# Substitutions in a nanobody modelled against a ChrB C-terminal domain-containing protein

The target is a ChrB C-terminal domain-containing protein from the Terrabacteria group.

Target sequence: MKWITRERPKTDRIACPWLIRRFIDPEAEIIYVPAADVLATAQEIGAISFDAPGATYTHQPNPAGGEWCTFETLIDAYGLTDPALTTMAHIVHAADVSTDVDTHPFGAALAALGAAGPFVEADDQVLLGRASYIYDALYTHCGQRLRAETES

Starting nanobody, numbered sequentially along the chain: QVQLQESGGGLVQPGSSLRLSCAASGFEFFHYAIHWVRQAPGKGPEWVSIINPFGDLTNYATSVKGRFSISRDNPSKTLYLQMNSLRPEDSAVYYCARGLFLFGYDGSPVEFVYRGQGTQVTVSS

Folding the sequences together gives this model.
């Protein structure tokens, strides 16, 4: 399936493709376009839009207060129940929703890495490939933490 | 405004079948996975089944696998649970549910964010 979002990706526009390819659509084609073109291009090519105004999956109100970022919206929409993903979602949320950056110790660090990425690598597809290691490591870390907490 | 309404429960004998329905409104139904969850008296909630947004991927708890079948009709915004070969241990209030943080950010269990009032299924000889 084709998935489309805004070019020059930061935290959630890398985290979401990582989530999509690993847990939702292993054959996903990720497409980055100028922000103004996301919805029109999605309709033209039959792509699922994410993390853009009016996109199929984007930031939404959290019923418990505040908002869900797009990473959290995708976990909701696709019924993903892996506890390591929901722990990881806290960190991605803290990095993406600036008012909540202090809710996790990794929030500011992941936000800084996300903001710097497009300046290290100007090609969005190459950036996605290289940055995906960070999210693999983060997911692995969250799983290890949960196992350690459960065993203590 | 998210609303879920279960129906189709009842009192049946062991080995019987029932079909539960869930009417959804207040959200884009066809963009969301929906779950069935059940709760017996004096017990915590038990996850039963999930169906993905387009209805082509399903999964089941081991206790119901091969007996229960989840389906959805996206045009009518309706979810179904076909329950065959019912047993006394299937007796519970059945809920359809949306909202995914079955676990909090620390991995602790939480309730589904959206569910209906439930429909009672009683299997008794």
């Amino acid at each position: 399936m084709k998935w489309i979002t805004r070019e020059r990706p930061k935290t959630d526009r890398i985290a979401c493709p990582w989530l999509i390819r690993r847990f939702i659509d292993p054959e996903a084609e990720i497409i980055y376009v100028p922000a103004a073109d996301v919805l029109a291009t999605a309709q033209e090519i039959g792509a699922i839009s994410f993390d853009a105004p009016g996109a199929t999956y984007t930031h939404q109100p959290n019923p418990a207060g505040g908002e869900w970022c797009t990473f959290e919206t995708l976990i909701d929409a696709y019924g993903l129940t892996d506890p390591a993903l929901t722990t990881m979602a806290h960190i991605v949320h803290a990095a993406d929703v600036s008012t909540d950056v202090d809710t996790h110790p990794f929030g500011a660090a992941l936000a800084a890495l996300g903001a710097a990425g497009p300046f290290v690598e100007a090609d969005d597809q190459v950036l996605l490939g290289r940055a995906s290691y960070i999210y693999d490591a983060l997911y692995t870390h969250c799983g290890q933490r949960l196992r350690a907490e459960t065993e203590s | 405004q998210v609303q879920l309404q279960e129906s189709g429960g009842g009192l049946v004998q062991p080995g019987s079948s029932l079909r539960l329905s869930c009417a959804a409104s207040g959200f884009e139904f066809f963009h969301y996975a929906i779950h069935w969850v059940r709760q017996a008296p004096g017990k915590g909630p038990e996850w039963v089944s999930i169906i993905n947004p387009f209805g082509d991927l399903t999964n089941y708890a081991t206790s119901v696998k091969g007996r229960f079948s989840i389906s959805r009709d996206n045009p009518s915004k309706t979810l179904y649970l076909q329950m065959n070969s019912l047993r006394p241990e299937d007796s519970a209030v059945y809920y359809c549910a949306r909202g995914l943080f079955l676990f909090g950010y620390d991995g602790s269990p939480v309730e589904f964010v959206y569910r209906g009032q439930g429909t009672q299924v009683t299997v008794s000889s």

All structures and all effects on binding described here are computed predictions rather than measurements.

## 1. F101Y

With F101Y in CDR3, the nanobody is predicted to bind more weakly than the starting design, which serves as the first baseline. Its Phe101 rests against target Glu72 and Thr86, whereas the variant cannot be placed reliably. Tyrosine adds only a hydroxyl, so this spot may lack the room or the hydrogen-bonding partner for one.

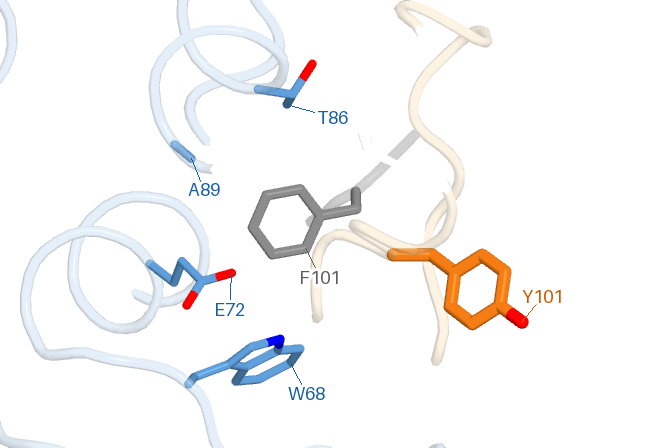
F101Y, with the old side chain in gray, the new one in orange, and target Trp68, Glu72, Thr86 and Ala89 in blue. Dashes in these pictures mark polar contacts in a single prediction; only those that persist from model to model count as bonds in the text.

## 2. Y32A

The CDR1 substitution Y32A makes predicted binding much weaker. Binder Tyr32 hydrogen-bonds to target Gln60 and lies against the helical residues Asp76 and Ala77. A methyl group can replace neither the ring nor its hydroxyl, which probably explains why no dependable pose emerges.

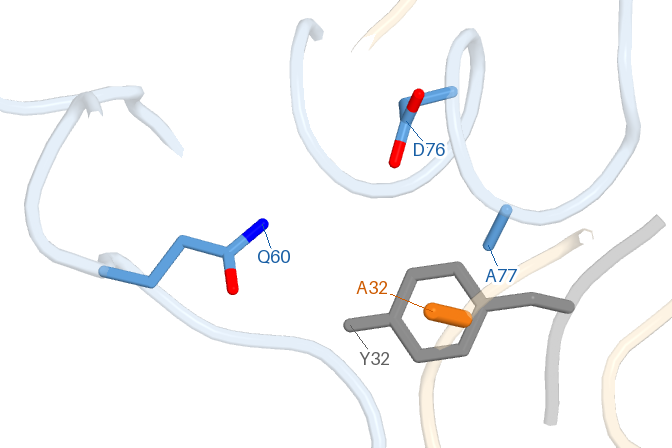
Y32A beside target Gln60, Asp76 and Ala77.

## 3. L100K

The calculation strongly disfavors L100K in CDR3. Binder Leu100 has no persistent target contact in this baseline, and the variant's placement is uncertain, so contacts do not explain the result. One possibility is that a charge is costly to accommodate here.

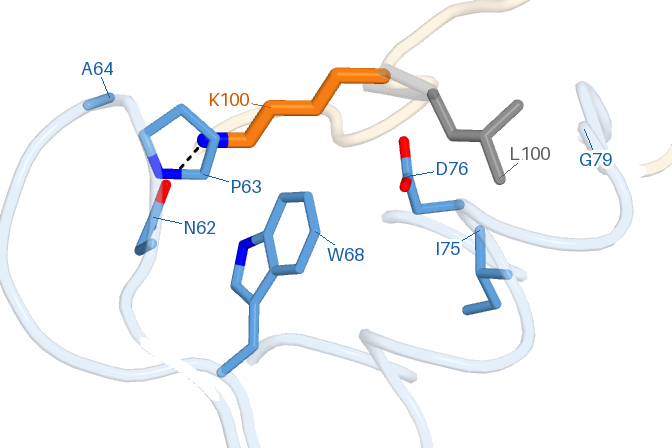
L100K with target Asn62, Pro63, Ala64, Trp68, Ile75, Asp76 and Gly79.

## 4. G99Y

The G99Y variant is expected to be a much weaker binder. In CDR3, Gly99 forms a backbone hydrogen bond to target Asp76, but with tyrosine the complex is poorly defined. Glycine's small size and conformational freedom may be what lets the backbone approach the target helix.

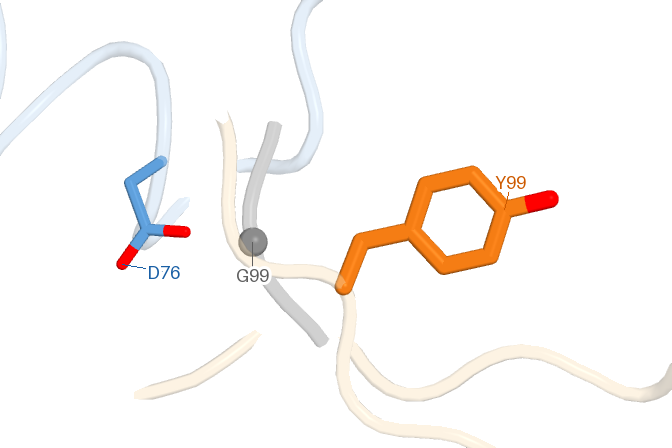
G99Y next to target Asp76.

## 5. Y114R

The modelled interaction gets weaker with Y114R, at the end of CDR3. Binder Tyr114 sits against Pro63 in a target loop, and aromatic rings are generally good partners for proline. Flexible, charged arginine probably suits that surface less well, although the variant has no reliable pose in which to check this.

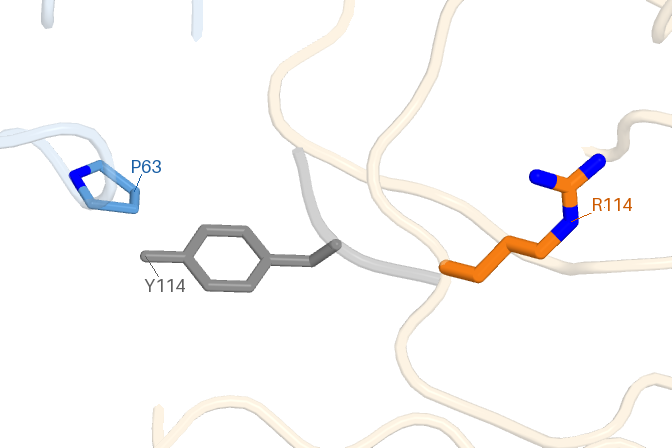
Y114R near target Pro63, with the variant laid onto the earlier design's pose.

## 6. F103G

Predicted binding is stronger with the CDR3 substitution F103G, which enters the baseline. Binder Phe103 touches target Thr81 and Pro83, while glycine keeps no regular contact. Its neighbors gain instead: Leu100 forms a backbone hydrogen bond to target Asp76, Phe101 meets target Ala64, and Leu102 meets target Glu72. Removing the ring seems to let the loop settle more favorably.

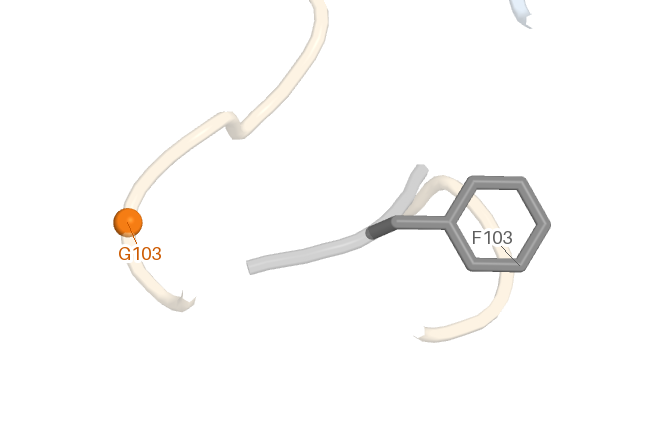
F103G, with the old binder laid onto the new pose and no target residue close enough to draw.

## 7. G104D

Adding G104D gives a design predicted to bind much more weakly than the F103G baseline. Gly104 in CDR3 has no consistent target partner, and the variant cannot be positioned with confidence, leaving no explanation in the contacts. Aspartate might restrict the loop or be repelled by acidic target residues.

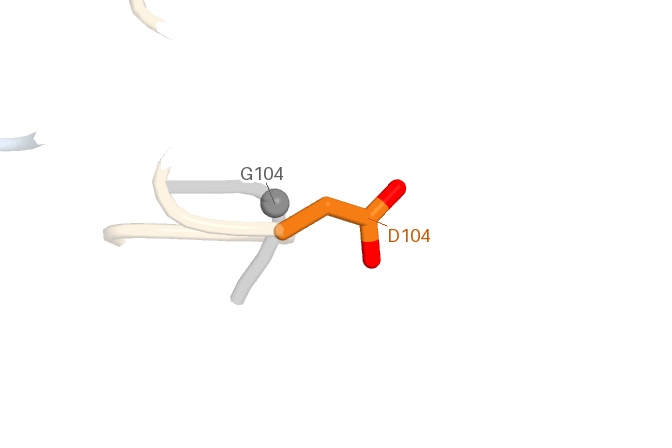
G104D, with no target residue near enough to be shown.

## 8. R98A

R98A, at the base of CDR3, is heavily disfavored by the calculation. Binder Arg98 forms a salt bridge with target Asp76, the residue also held by the backbones of binder Gly99 and Leu100. Alanine has neither the charge nor the reach for that bridge, a likely reason why the variant finds no convincing pose.

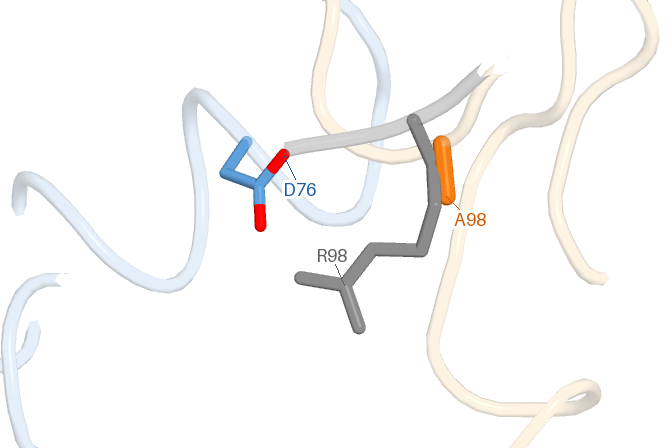
R98A and target Asp76, with the variant superposed on the earlier design's pose.

## 9. R98K

The conservative substitution R98K is expected to give a weaker binder. Lysine keeps the positive charge but does not maintain the bridge to target Asp76, and added packing between binder Tyr105 and target Glu72 does not compensate. Charge alone appears insufficient; arginine's longer reach and forked guanidinium group probably matter too.

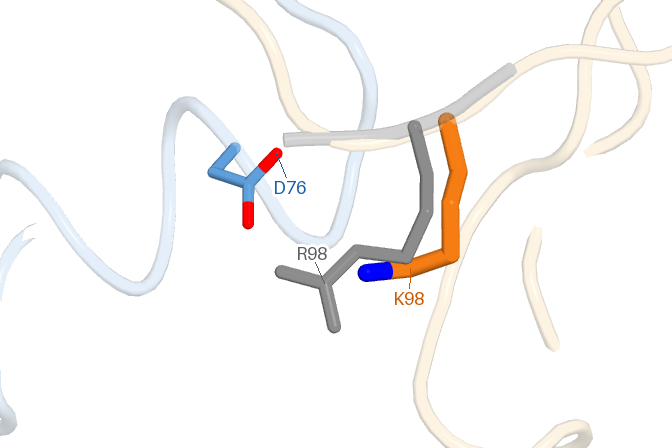
R98K alongside target Asp76.

## 10. R98F

With R98F, the modelled interaction gets far weaker. Phenylalanine is bulky but cannot form a salt bridge with target Asp76, and the binder's position becomes uncertain. Together with the alanine and lysine results, this suggests that filling the space is no substitute for arginine's polar chemistry.

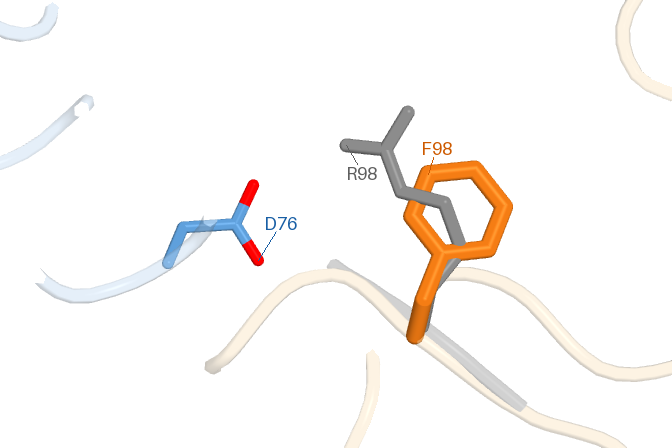
R98F and target Asp76, with the variant placed on the earlier design's pose.

## 11. L100I

Predicted binding is weaker after L100I. In the current baseline, binder Leu100 lies against target Ile75, Asp76 and Gly79. Isoleucine preserves the backbone hydrogen bond to Asp76 and the Gly79 contact, but trades packing against Ile75 and Asp76 for target Leu80. As the two side chains are isomers, the cost probably comes from branching closer to the backbone.

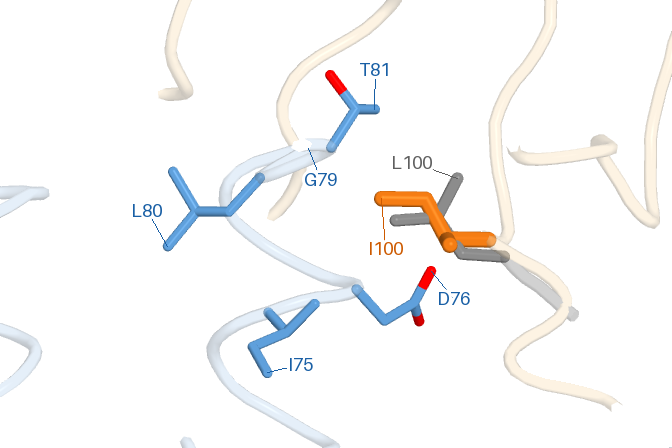
L100I among target Ile75, Asp76, Gly79, Leu80 and Thr81.

## 12. P53E

The CDR2 variant P53E is predicted to bind far more weakly. Binder Pro53 leans on target Tyr78, and no trustworthy arrangement is found once it is replaced. Glutamate exchanges a rigid, nonpolar ring for a flexible, charged chain, so both the contact and the loop's shape may suffer.

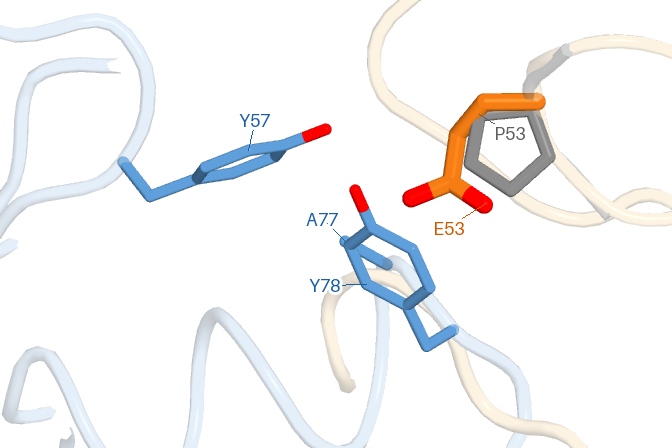
P53E with target Tyr57, Ala77 and Tyr78, the variant being laid onto the earlier design's pose.

## 13. L100F

The calculation disfavors L100F. The new ring meets target Pro63 and Trp68, giving up leucine's contacts with Ile75, Asp76 and Gly79, including the backbone hydrogen bond. Binder Phe101 exchanges target Ala64 for Trp68, Ile75 and Thr86, while binder Leu102 and Val113 lose target Glu72 and Pro63, respectively. The lysine, isoleucine and phenylalanine results together suggest that this position depends on leucine's shape as well as its hydrophobicity.

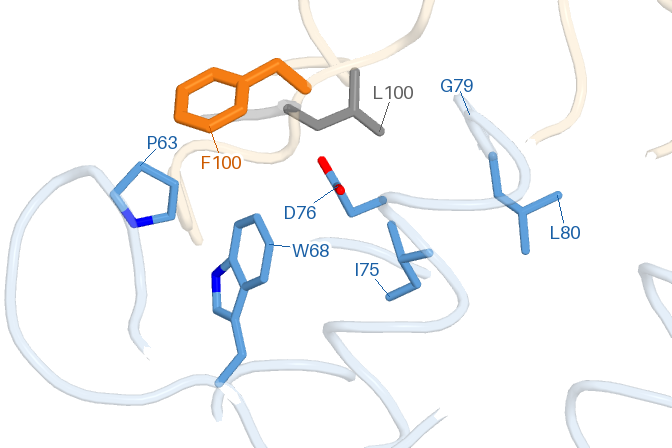
L100F with target Pro63, Trp68, Ile75, Asp76, Gly79 and Leu80.

## 14. G107W

G107W in CDR3 is expected to make a weaker binder. Gly107 only grazes target Pro83, Thr87 and Leu146, whereas tryptophan lies against target Thr81, Pro83 and Thr86 and hydrogen-bonds to Thr86. Binder Val113 and Tyr114 also reach target Trp68. However, binder Tyr105 loses its hydrogen bonds to target Glu72 and Thr87, and Phe101 leaves target Ala64. Accommodating the large ring apparently costs more than its contacts return.

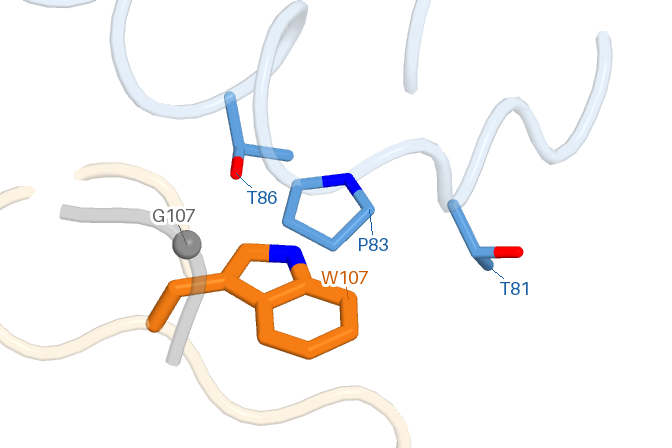
G107W by target Thr81, Pro83 and Thr86, with the old binder laid onto the new pose.

## 15. Y32A

On the F103G baseline, Y32A again leaves predicted binding much weaker. Binder Tyr32 still hydrogen-bonds to target Gln60 and contacts Asp76 and Ala77 in this baseline, and the alanine variant has no well-defined pose. The contacts gained in CDR3 do not seem to make this CDR1 ring dispensable.

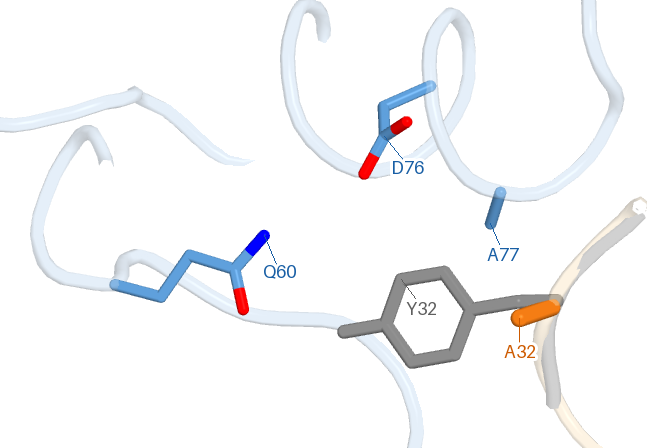
Y32A with target Gln60, Asp76 and Ala77, the variant being superposed on the earlier design's pose.

## 16. Y105K

With Y105K in CDR3, the nanobody is predicted to bind more tightly, and F103G/Y105K becomes the baseline. Binder Tyr105 hydrogen-bonds to target Glu72, makes a backbone hydrogen bond to Thr87, and touches Ala89 and His90. Lysine instead forms a salt bridge with Glu149 on a target helix, a pairing suited to its long, positively charged side chain.

The pose also shifts. Binder His35 meets target Gly79, and binder Leu100 gains target Trp68 and Glu72 while releasing Gly79 and Asp76, including its backbone hydrogen bond. The benefit may come from the bridge, the repositioning or both.

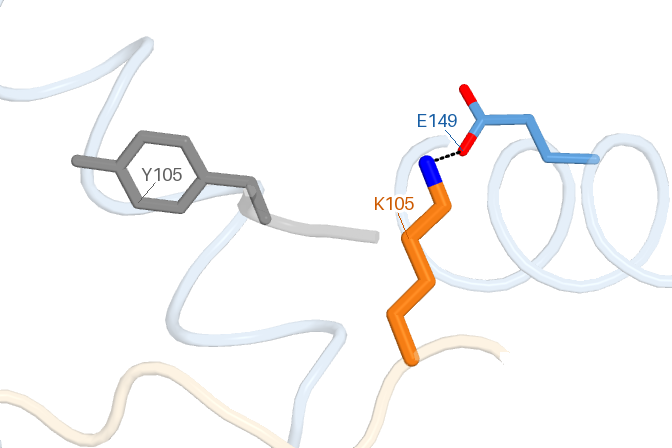
Y105K and target Glu149, with the old binder laid onto the new pose.

## 17. R98D

The charge reversal R98D makes the modelled interaction much weaker. The salt bridge to target Asp76 disappears, the new aspartate finds no lasting partner, and the nanobody adopts a different pose. Losing arginine's bridge is the likeliest cause, as for the other substitutions here, and repulsion between the carboxylates may add to it.

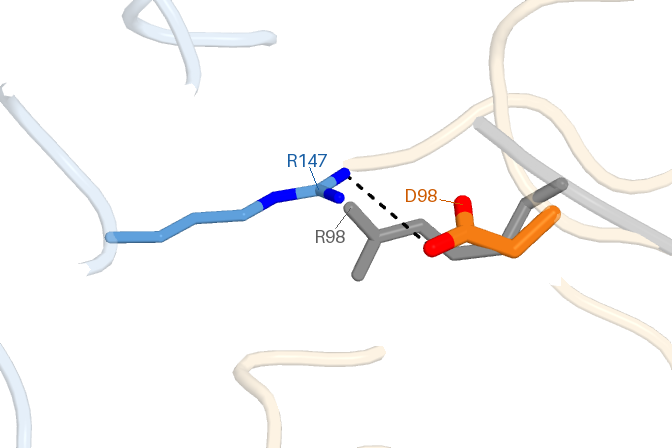
R98D and target Arg147, with the old binder superposed on the new pose.

## The final design and what the predictions favor

The best design of the series is F103G/Y105K. It is expected to be a much stronger binder than the starting nanobody, although its interface is predicted with only moderate confidence.

Final sequence: QVQLQESGGGLVQPGSSLRLSCAASGFEFFHYAIHWVRQAPGKGPEWVSIINPFGDLTNYATSVKGRFSISRDNPSKTLYLQMNSLRPEDSAVYYCARGLFLGGKDGSPVEFVYRGQGTQVTVSS

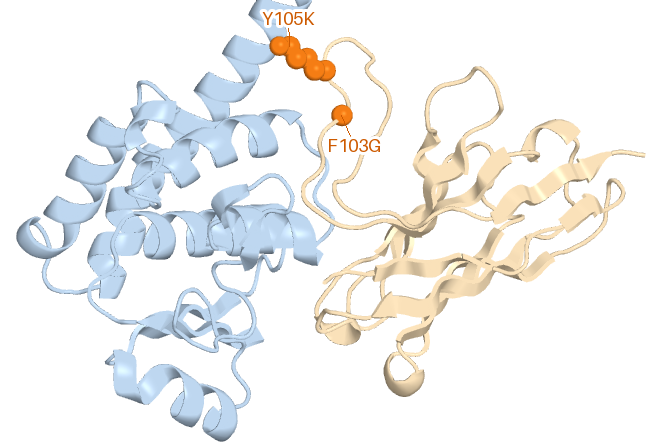
The whole final complex, with the target in pale blue, the binder in pale orange and the F103G/Y105K positions as orange spheres.

The predictions favor a binder that holds the target's Asp76 to Gly79 stretch with all three CDRs. Target Asp76 takes a salt bridge from binder Arg98 and a backbone hydrogen bond from Gly99, while the ring of Tyr32 covers it and target Ala77. Binder Pro53 rests against target Tyr78. Arginine, glycine, tyrosine and proline at these positions are preferred to every replacement tried. Binder His31, Ala33, His35 and Ile50 add modelled contacts, though no trial tests them.

Further along CDR3, the calculation prefers leucine at 100, against target Trp68, Glu72 and Ile75; phenylalanine at 101, by target Thr81 and Thr86; and an aromatic ring at 114, against target Pro63 and Trp68. It also favors glycine at 103, 104 and 107, and lysine at 105 to pair with target Glu149.

On these predictions, the changes to avoid are replacing binder Arg98, even with lysine, removing the ring at 32, adding bulk at 99 or 107, and introducing acids at 53 or 104 or bases at 100 or 114. Positive charge appears useful where it reaches a specific carboxylate, and a large side chain only where the rest of the loop can still fit the target.